Q: The target is the bacterial UPF0738 protein SAOUHSC_00941: MRLYINEIKIKDDILYCYTEDSIKGLSEVGQMLVDSDNYAFAYTLDDGKAYAYLIFVQETWTMLHENMTKKIIINDELELTEFHQELTYILDNIKGNNNYGKEFVATVEETFDIE

The starting design is a 94-residue minibinder: MSLREFFEEQVELGKGRFAEEKLEAAKEAFEEFMKYPGAEGGAFENVEDELEFVDEALKEVEEKVKKKSSNSKAVVEGTLIAKLIVRAWVKKNN

Where do they meet?

A: The binder's fourth helix lies across target strands bearing Gln31, Leu33, Val34 and Tyr51, and reaches Tyr89, Asn99 and Tyr100. A binder loop meets the target's Arg2 and Tyr53. All structures here are models, and all binding outcomes are predictions rather than measurements.

Q: In that loop, Arg17 hydrogen-bonds to the target's Arg2 and Tyr51, and Phe18 rests on its Leu33 and Tyr53. Should tryptophan in place of Arg17, with tyrosine in place of Phe18, go into affinity maturation?

A: No; the pair is predicted to undermine binding. The mutant has no reliable placement on the target, so contacts cannot explain why.

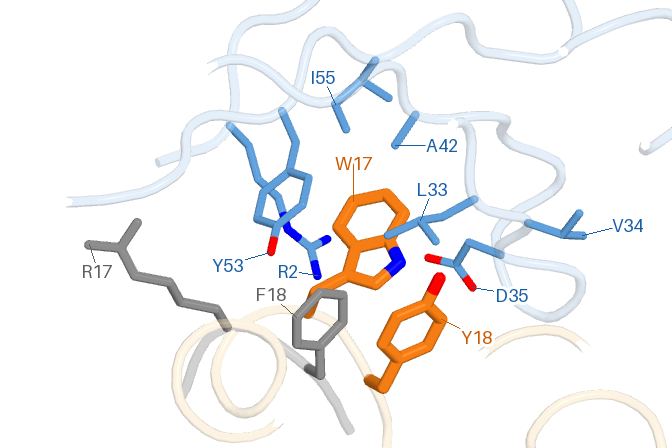
Tryptophan in place of Arg17 and tyrosine in place of Phe18 near target Arg2, Leu33 and Tyr53, with old side chains gray, new ones orange and target residues blue. Dashes in these pictures mark polar contacts in a single prediction; only those that persist from model to model count as bonds in the text.

Q: Lys22, in the second helix, forms a salt bridge with target Asp35, while Leu80, in the fourth, touches target Val34. Would isoleucine in place of Lys22 and methionine in place of Leu80 compromise the binder's hold?

A: Yes, severely, by prediction. The modelled arrangement is too uncertain to show a cause, and neither replacement can be blamed alone.

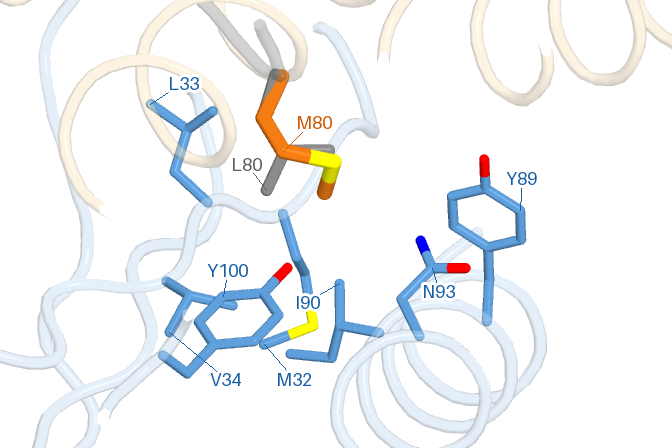
Methionine in place of Leu80, near target Leu33, Val34 and Ile90.

Q: Lys66, in the third helix, lies against target Asn99. Does leucine in place of Lys66 tighten or loosen the modelled complex?

A: It tightens it greatly, making this the best design so far. Leucine still meets Asn99, whose backbone gains a hydrogen bond from binder Ser72. An uncharged side chain may settle more easily against this neutral residue.

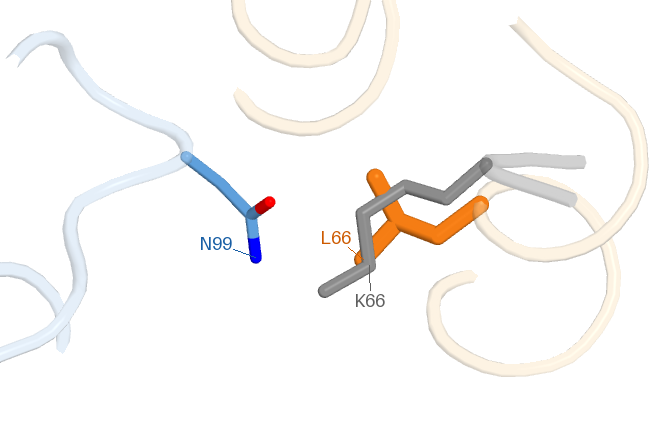
Leucine in place of Lys66, beside target Asn99.

Q: Gly14 and Glu21, in the first and second helices, make no lasting target contact. Should methionine in place of Gly14 and aspartate in place of Glu21 be added?

A: Yes; they are predicted to boost binding, and both carry forward. Met14 reaches target Tyr51, Asp21 stays out of contact, and binder Lys22 switches from target Asp35 to Asp37. Covering the aromatic ring plausibly helps, though that effect is not isolated.

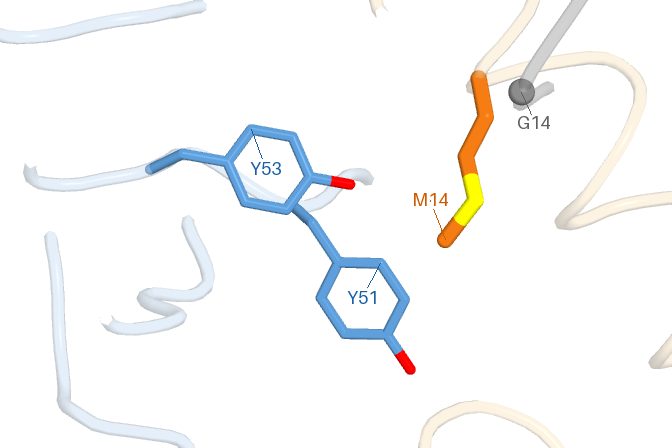
Methionine in place of Gly14, near target Tyr51 and Tyr53.

Q: Leu13, in the first helix, grazes target Lys49 and Ala50; Arg87, in the fourth, leans on and hydrogen-bonds to target Gln31. Would phenylalanine in place of Leu13 and asparagine in place of Arg87 weaken the hold?

A: Unlikely; the predicted hold is about the same, and neither is kept. Phe13 skims Lys49, and Asn87 preserves the bond to Gln31, so arginine's length appears unnecessary.

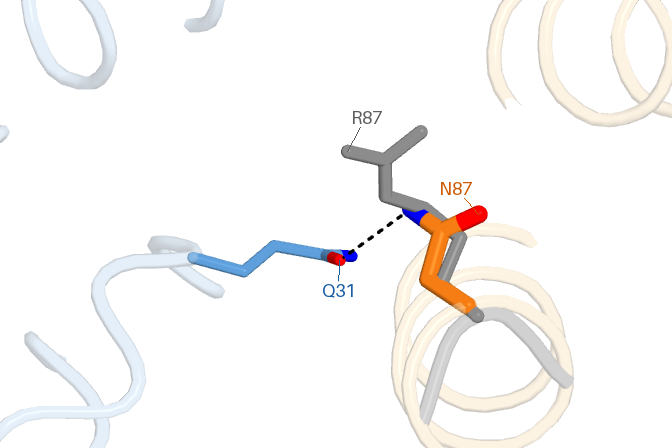
Asparagine in place of Arg87, beside target Gln31.

Q: Leu80 now sits against target Leu33, Val34 and Ile90. Does glutamine in place of Leu80 tighten or loosen the complex?

A: Neither, in the model, so leucine stays. Gln80 trades that packing for a backbone hydrogen bond to target Gln31, which may offset the loss.

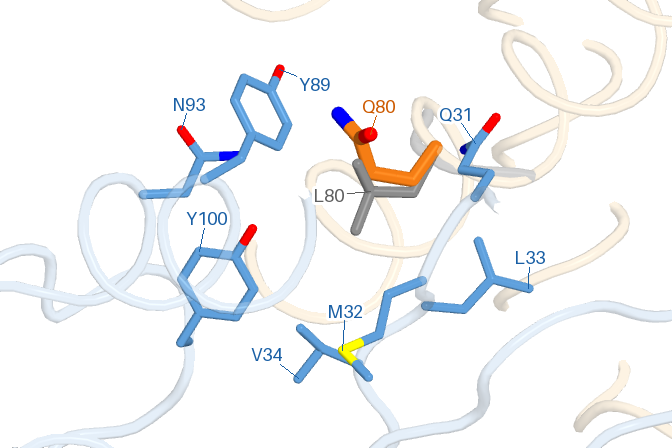
Glutamine in place of Leu80, near target Gln31, Leu33 and Val34.

Q: On the fourth helix, Ile81 touches target Leu33 and Arg87 bonds to target Gln31. Should phenylalanine in place of Ile81 and methionine in place of Arg87 go forward?

A: No; predicted binding falls sharply. Phe81 only brushes target Leu33 and Tyr53, Met87 touches Gln31 without a hydrogen bond, and binder Met14 leaves target Tyr51. The ring may fit poorly at 81, though the two effects are not separated.

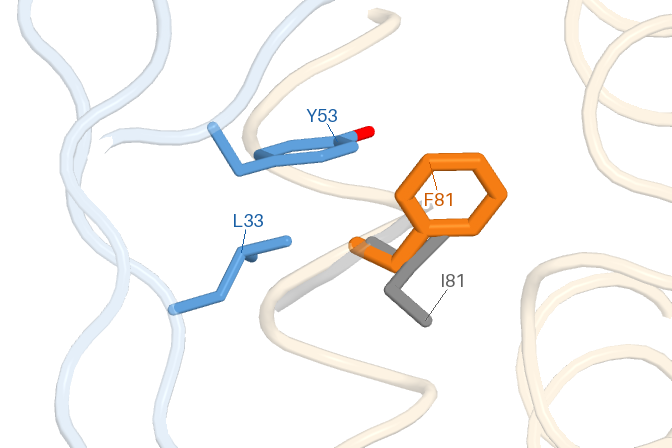
Phenylalanine in place of Ile81, near target Leu33 and Tyr53.

Q: On the same helix, Lys83 hydrogen-bonds to target Tyr89, and Ala88 just reaches target Tyr51. Would tyrosine in place of Lys83 and phenylalanine in place of Ala88 compromise the hold?

A: Yes, the computed hold is far weaker. Tyr83 meets target Gln31 and Phe88 covers target Val29 and Tyr51, but the Tyr89 bond goes and binder Leu80 leaves target Ile90. Two added rings may keep the helix from seating well.

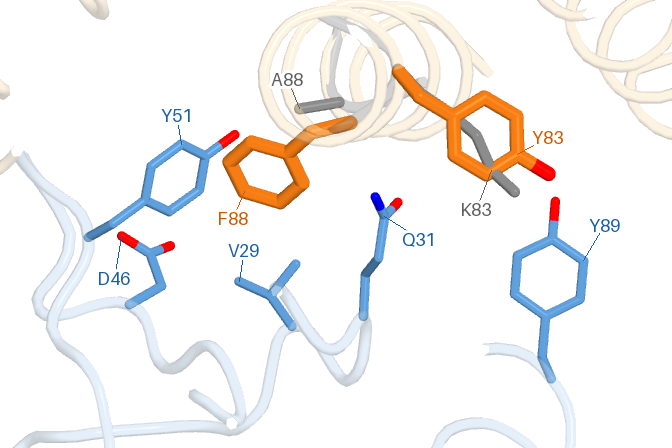
Tyrosine in place of Lys83 and phenylalanine in place of Ala88, near target Val29, Gln31, Tyr51 and Tyr89.

Q: Earlier in that helix, Val76 nestles against target Asn99 and Tyr100. Does isoleucine in place of Val76 tighten or loosen the modelled complex?

A: It loosens it. Isoleucine keeps both partners, but binder Leu80, Ile81 and Lys83 lose their respective contacts with target Ile90, Leu33 and Tyr89. The extra carbon may act as a wedge.

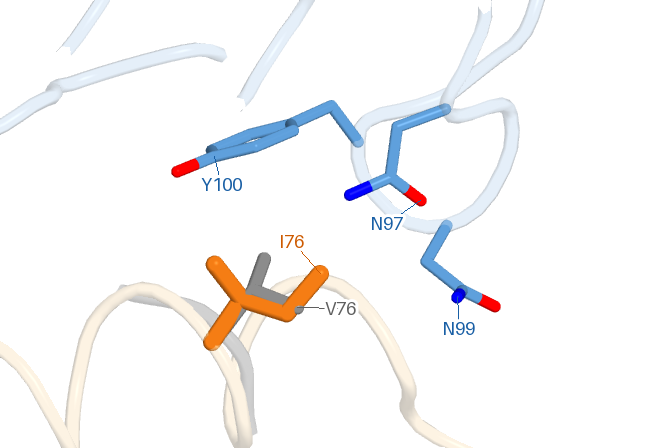
Isoleucine in place of Val76, beside target Asn99 and Tyr100.

Q: Lys22 pairs with target Asp37, and Ile81 rests on target Leu33. Do leucine in place of Lys22 and glutamate in place of Ile81 belong in affinity maturation?

A: No; they are expected to undermine binding badly. The binder shifts, with Leu22 skimming target Leu33 and Val34 and Glu81 lying on Leu33. Losing a salt bridge and pressing a charge onto a hydrophobic patch could both contribute.

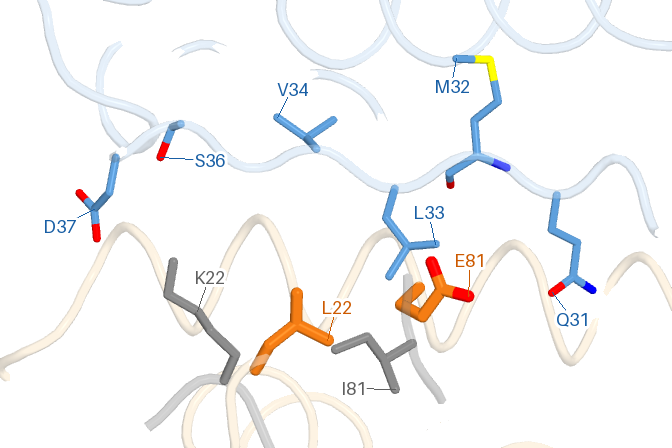
Glutamate in place of Ile81 and leucine in place of Lys22, near target Leu33, Val34 and Asp37.

Q: Met14 covers target Tyr51. Glu77, in the fourth helix, touches target Val34 and hydrogen-bonds to its Ser36, close to its similarly charged Asp35. Would phenylalanine in place of Met14 and arginine in place of Glu77 weaken the hold?

A: Yes, greatly, in the prediction. No dependable binding arrangement emerges, so the cause is unresolved, although arginine might struggle to reproduce glutamate's bonds to Ser36.

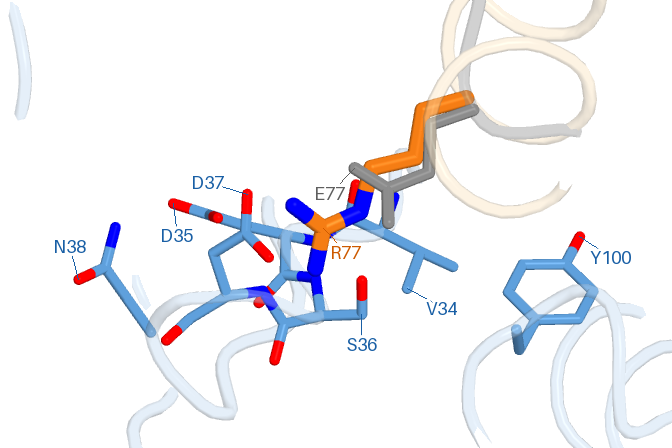
Arginine in place of Glu77, laid onto the earlier design's pose, near target Val34, Asp35 and Ser36.

Q: Arg17 makes a backbone hydrogen bond to target Arg2, and Ala88 grazes target Tyr51. Do threonine in place of Arg17 and aspartate in place of Ala88 tighten or loosen the modelled complex?

A: They tighten it, and both join the best design so far. Thr17 keeps the backbone bond and adds contact with target Tyr53. Asp88 sits against target Val29 and Tyr51, hydrogen-bonding to the latter despite the target's nearby Asp46. Binder Gln10 and Lys91 also gain bonds to the target backbone. Either replacement could be responsible.

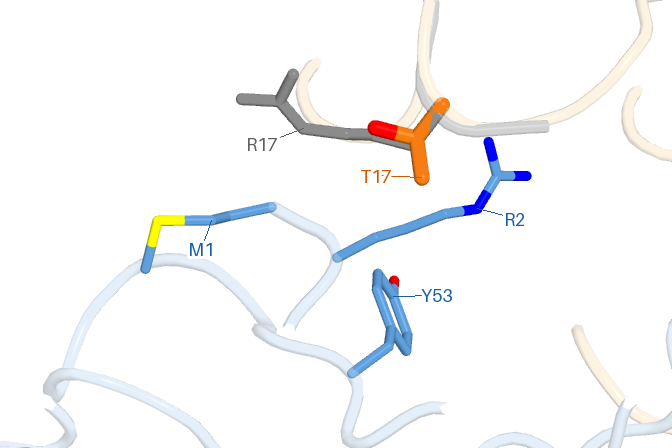
Threonine in place of Arg17, near target Met1, Arg2 and Tyr53.

Q: Lys67, in the third helix, has no steady partner. Lys73, in the fourth, has a salt bridge to target Asp37 and a backbone bond to target Asn99. Should glutamate in place of Lys67 and serine in place of Lys73 go forward?

A: They are optional; predicted binding seems unaffected, and they are left out. Glu67 makes no stable contact and Ser73 retains the backbone bond, suggesting the salt bridge is dispensable.

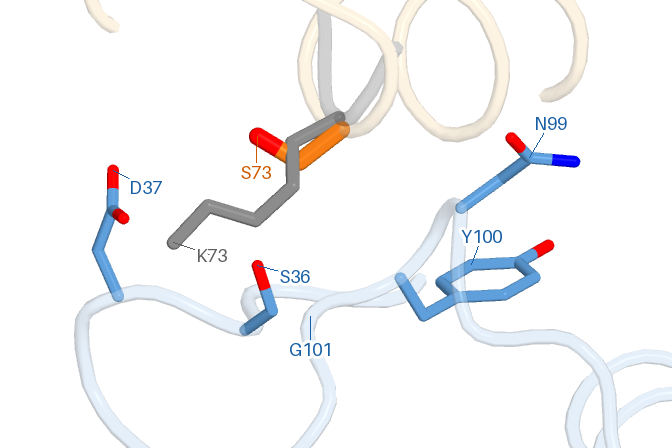
Serine in place of Lys73, near target Asp37 and Asn99.

Q: Arg87 bonds to target Gln31, and Lys91, a turn along, to the backbone of target Val29. Would leucine in place of Arg87 and alanine in place of Lys91 compromise the hold?

A: Unlikely; the computed hold hardly changes, and neither is adopted. Both bonds vanish, while binder Asp55 and Lys59 pick up target Tyr89. The lost bonds may be worth little, or the new contacts may compensate.

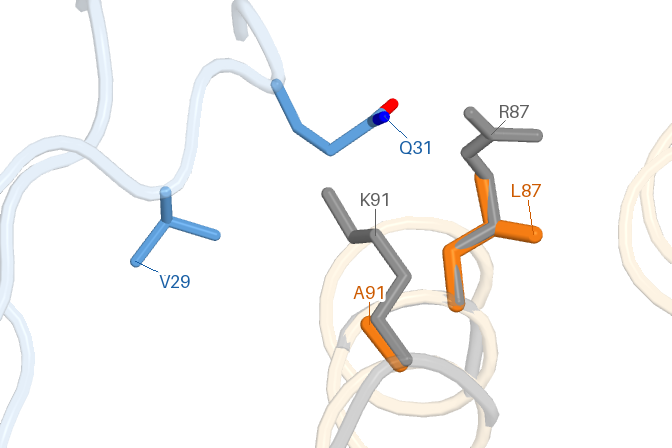
Leucine in place of Arg87 and alanine in place of Lys91, near target Val29 and Gln31.

Q: Leu80 contacts target Val34 and Ile90, and Asp88 engages target Val29 and Tyr51. Does valine in place of both Leu80 and Asp88 tighten or loosen the modelled complex?

A: It loosens it markedly. Val80 meets target Leu33 instead, and Val88 scarcely reaches Val29 or Tyr51, losing the hydrogen bond. Shorter reach at 80, lost polarity at 88 and valine's modest helix propensity may all matter.

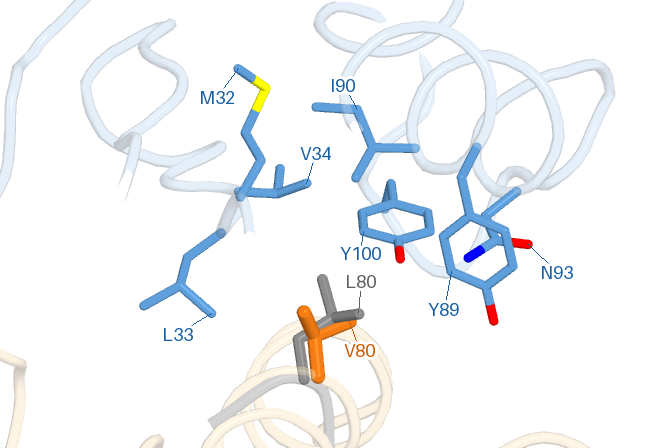
Valine in place of Leu80, near target Leu33, Val34 and Ile90.

Q: Ile85, in the fourth helix, lightly touches target Tyr51. Should lysine in place of Ile85 enter affinity maturation?

A: No; this mutant is predicted to bind less well. Lys85 contacts and hydrogen-bonds to target Gln31, but the binder's first helix loses contacts with target Lys49 and Ala50. The new bond may not repay that rearrangement.

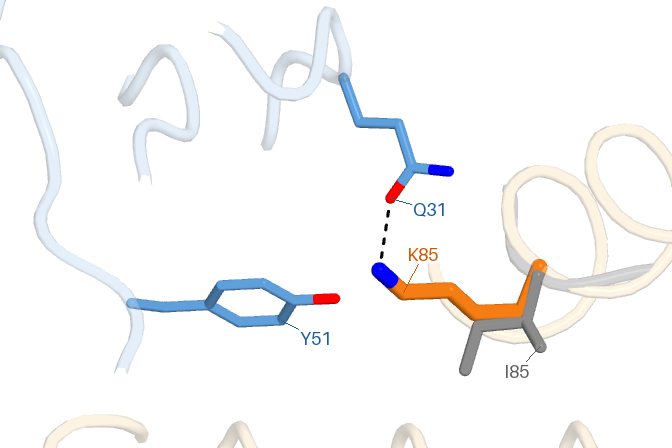
Lysine in place of Ile85, with the old binder laid onto the new pose, near target Gln31 and Tyr51.

Q: Its neighbour Leu84 sits among target Gln31, Leu33, Thr44 and Tyr51, and Asp88 bonds to that tyrosine. Would glutamine in place of Leu84 and tyrosine in place of Asp88 weaken the hold?

A: Yes, by a large predicted margin. Gln84 bonds to target Glu86 and the backbone of target Met32, while Tyr88 rests on target Val29. Both positions, along with binder Met14, lose Tyr51, which plausibly explains the drop.

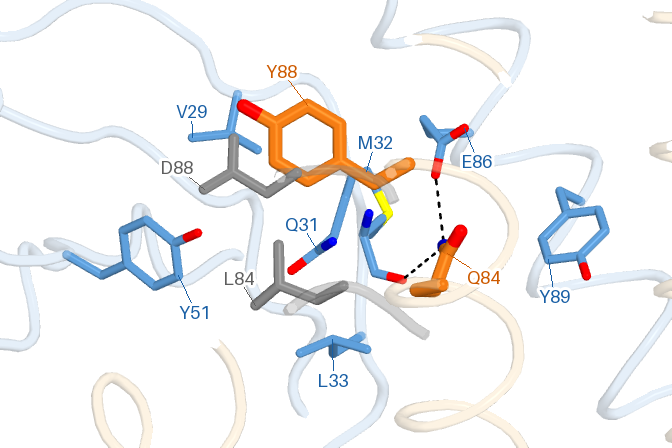
Glutamine in place of Leu84 and tyrosine in place of Asp88, near target Val29, Met32, Tyr51 and Glu86.

Q: Lys73 engages target Asp37 and Asn99, while Glu77 bonds to target Ser36 and touches its Val34 and Tyr100. Do glycine in place of Lys73 and proline in place of Glu77 tighten or loosen the complex?

A: They loosen it in the model. Gly73 keeps the backbone bond to Asn99, but Pro77 merely grazes Val34 and Ser36. Besides the lost bonds, both residues tend to destabilize helices, which may add to the cost.

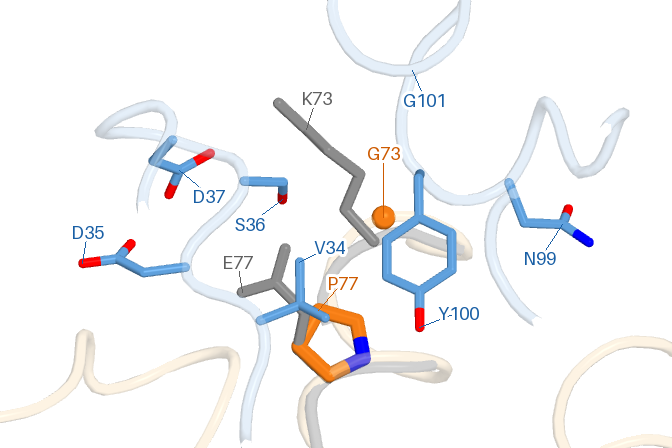
Proline in place of Glu77 and glycine in place of Lys73, near target Val34, Ser36, Asp37 and Asn99.

Q: Given Lys73's salt bridge to target Asp37, should serine in place of Lys73 go forward by itself?

A: It is optional; computed binding is about level, so lysine remains. Ser73 keeps the backbone bond to target Asn99 and touches target Tyr100, again suggesting that the charge matters little.

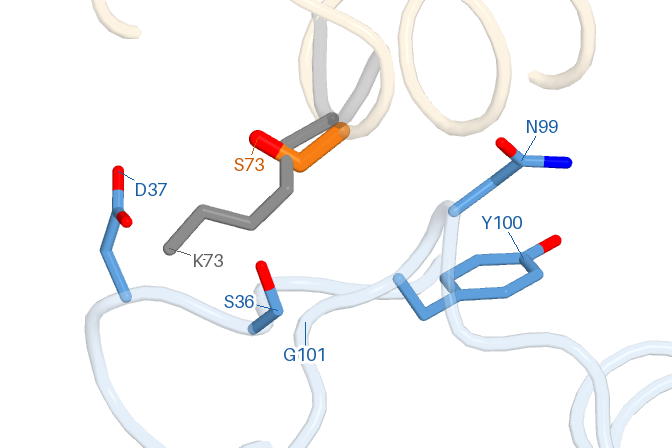
Serine in place of Lys73, near target Asp37, Asn99 and Tyr100.

Q: Which design ranks best overall?

A: The mutant carrying Met14, Thr17, Asp21, Leu66 and Asp88, which is predicted to bind far better than the start, with a confidently modelled interface. Its sequence is: MSLREFFEEQVELMKGTFAEDKLEAAKEAFEEFMKYPGAEGGAFENVEDELEFVDEALKEVEEKVLKKSSNSKAVVEGTLIAKLIVRDWVKKNN

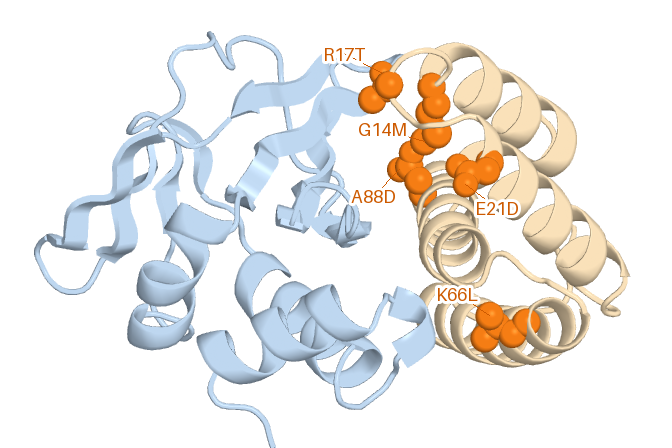
The whole final complex, with the target pale blue, the binder pale orange and side chains that differ from the start as orange spheres.

Q: What does this target want from a binder?

A: The predictions favor a well-seated fourth helix with aliphatic side chains: Val76 against target Asn99 and Tyr100, Ile81 on target Leu33, and Leu84 between Leu33 and target Tyr51. Position 80 accepts leucine or glutamine, and Glu77 supplies hydrogen bonds to target Ser36. Leucine at 66, beside Asn99, is the one gain traced to a single replacement. Met14, Thr17 and Asp88, each favored as part of a pair, add packing and hydrogen bonding around target Tyr51 and Tyr53.

Binder positions 73, 87 and 91 appear not to need their positive charge. The predictions disfavor isoleucine at 76 and lysine at 85. With less certainty, since these come from paired replacements, they also argue against losing Lys22, a ring or charge at 81, glutamine at 84, arginine or proline at 77, and aromatic residues or valine at 88.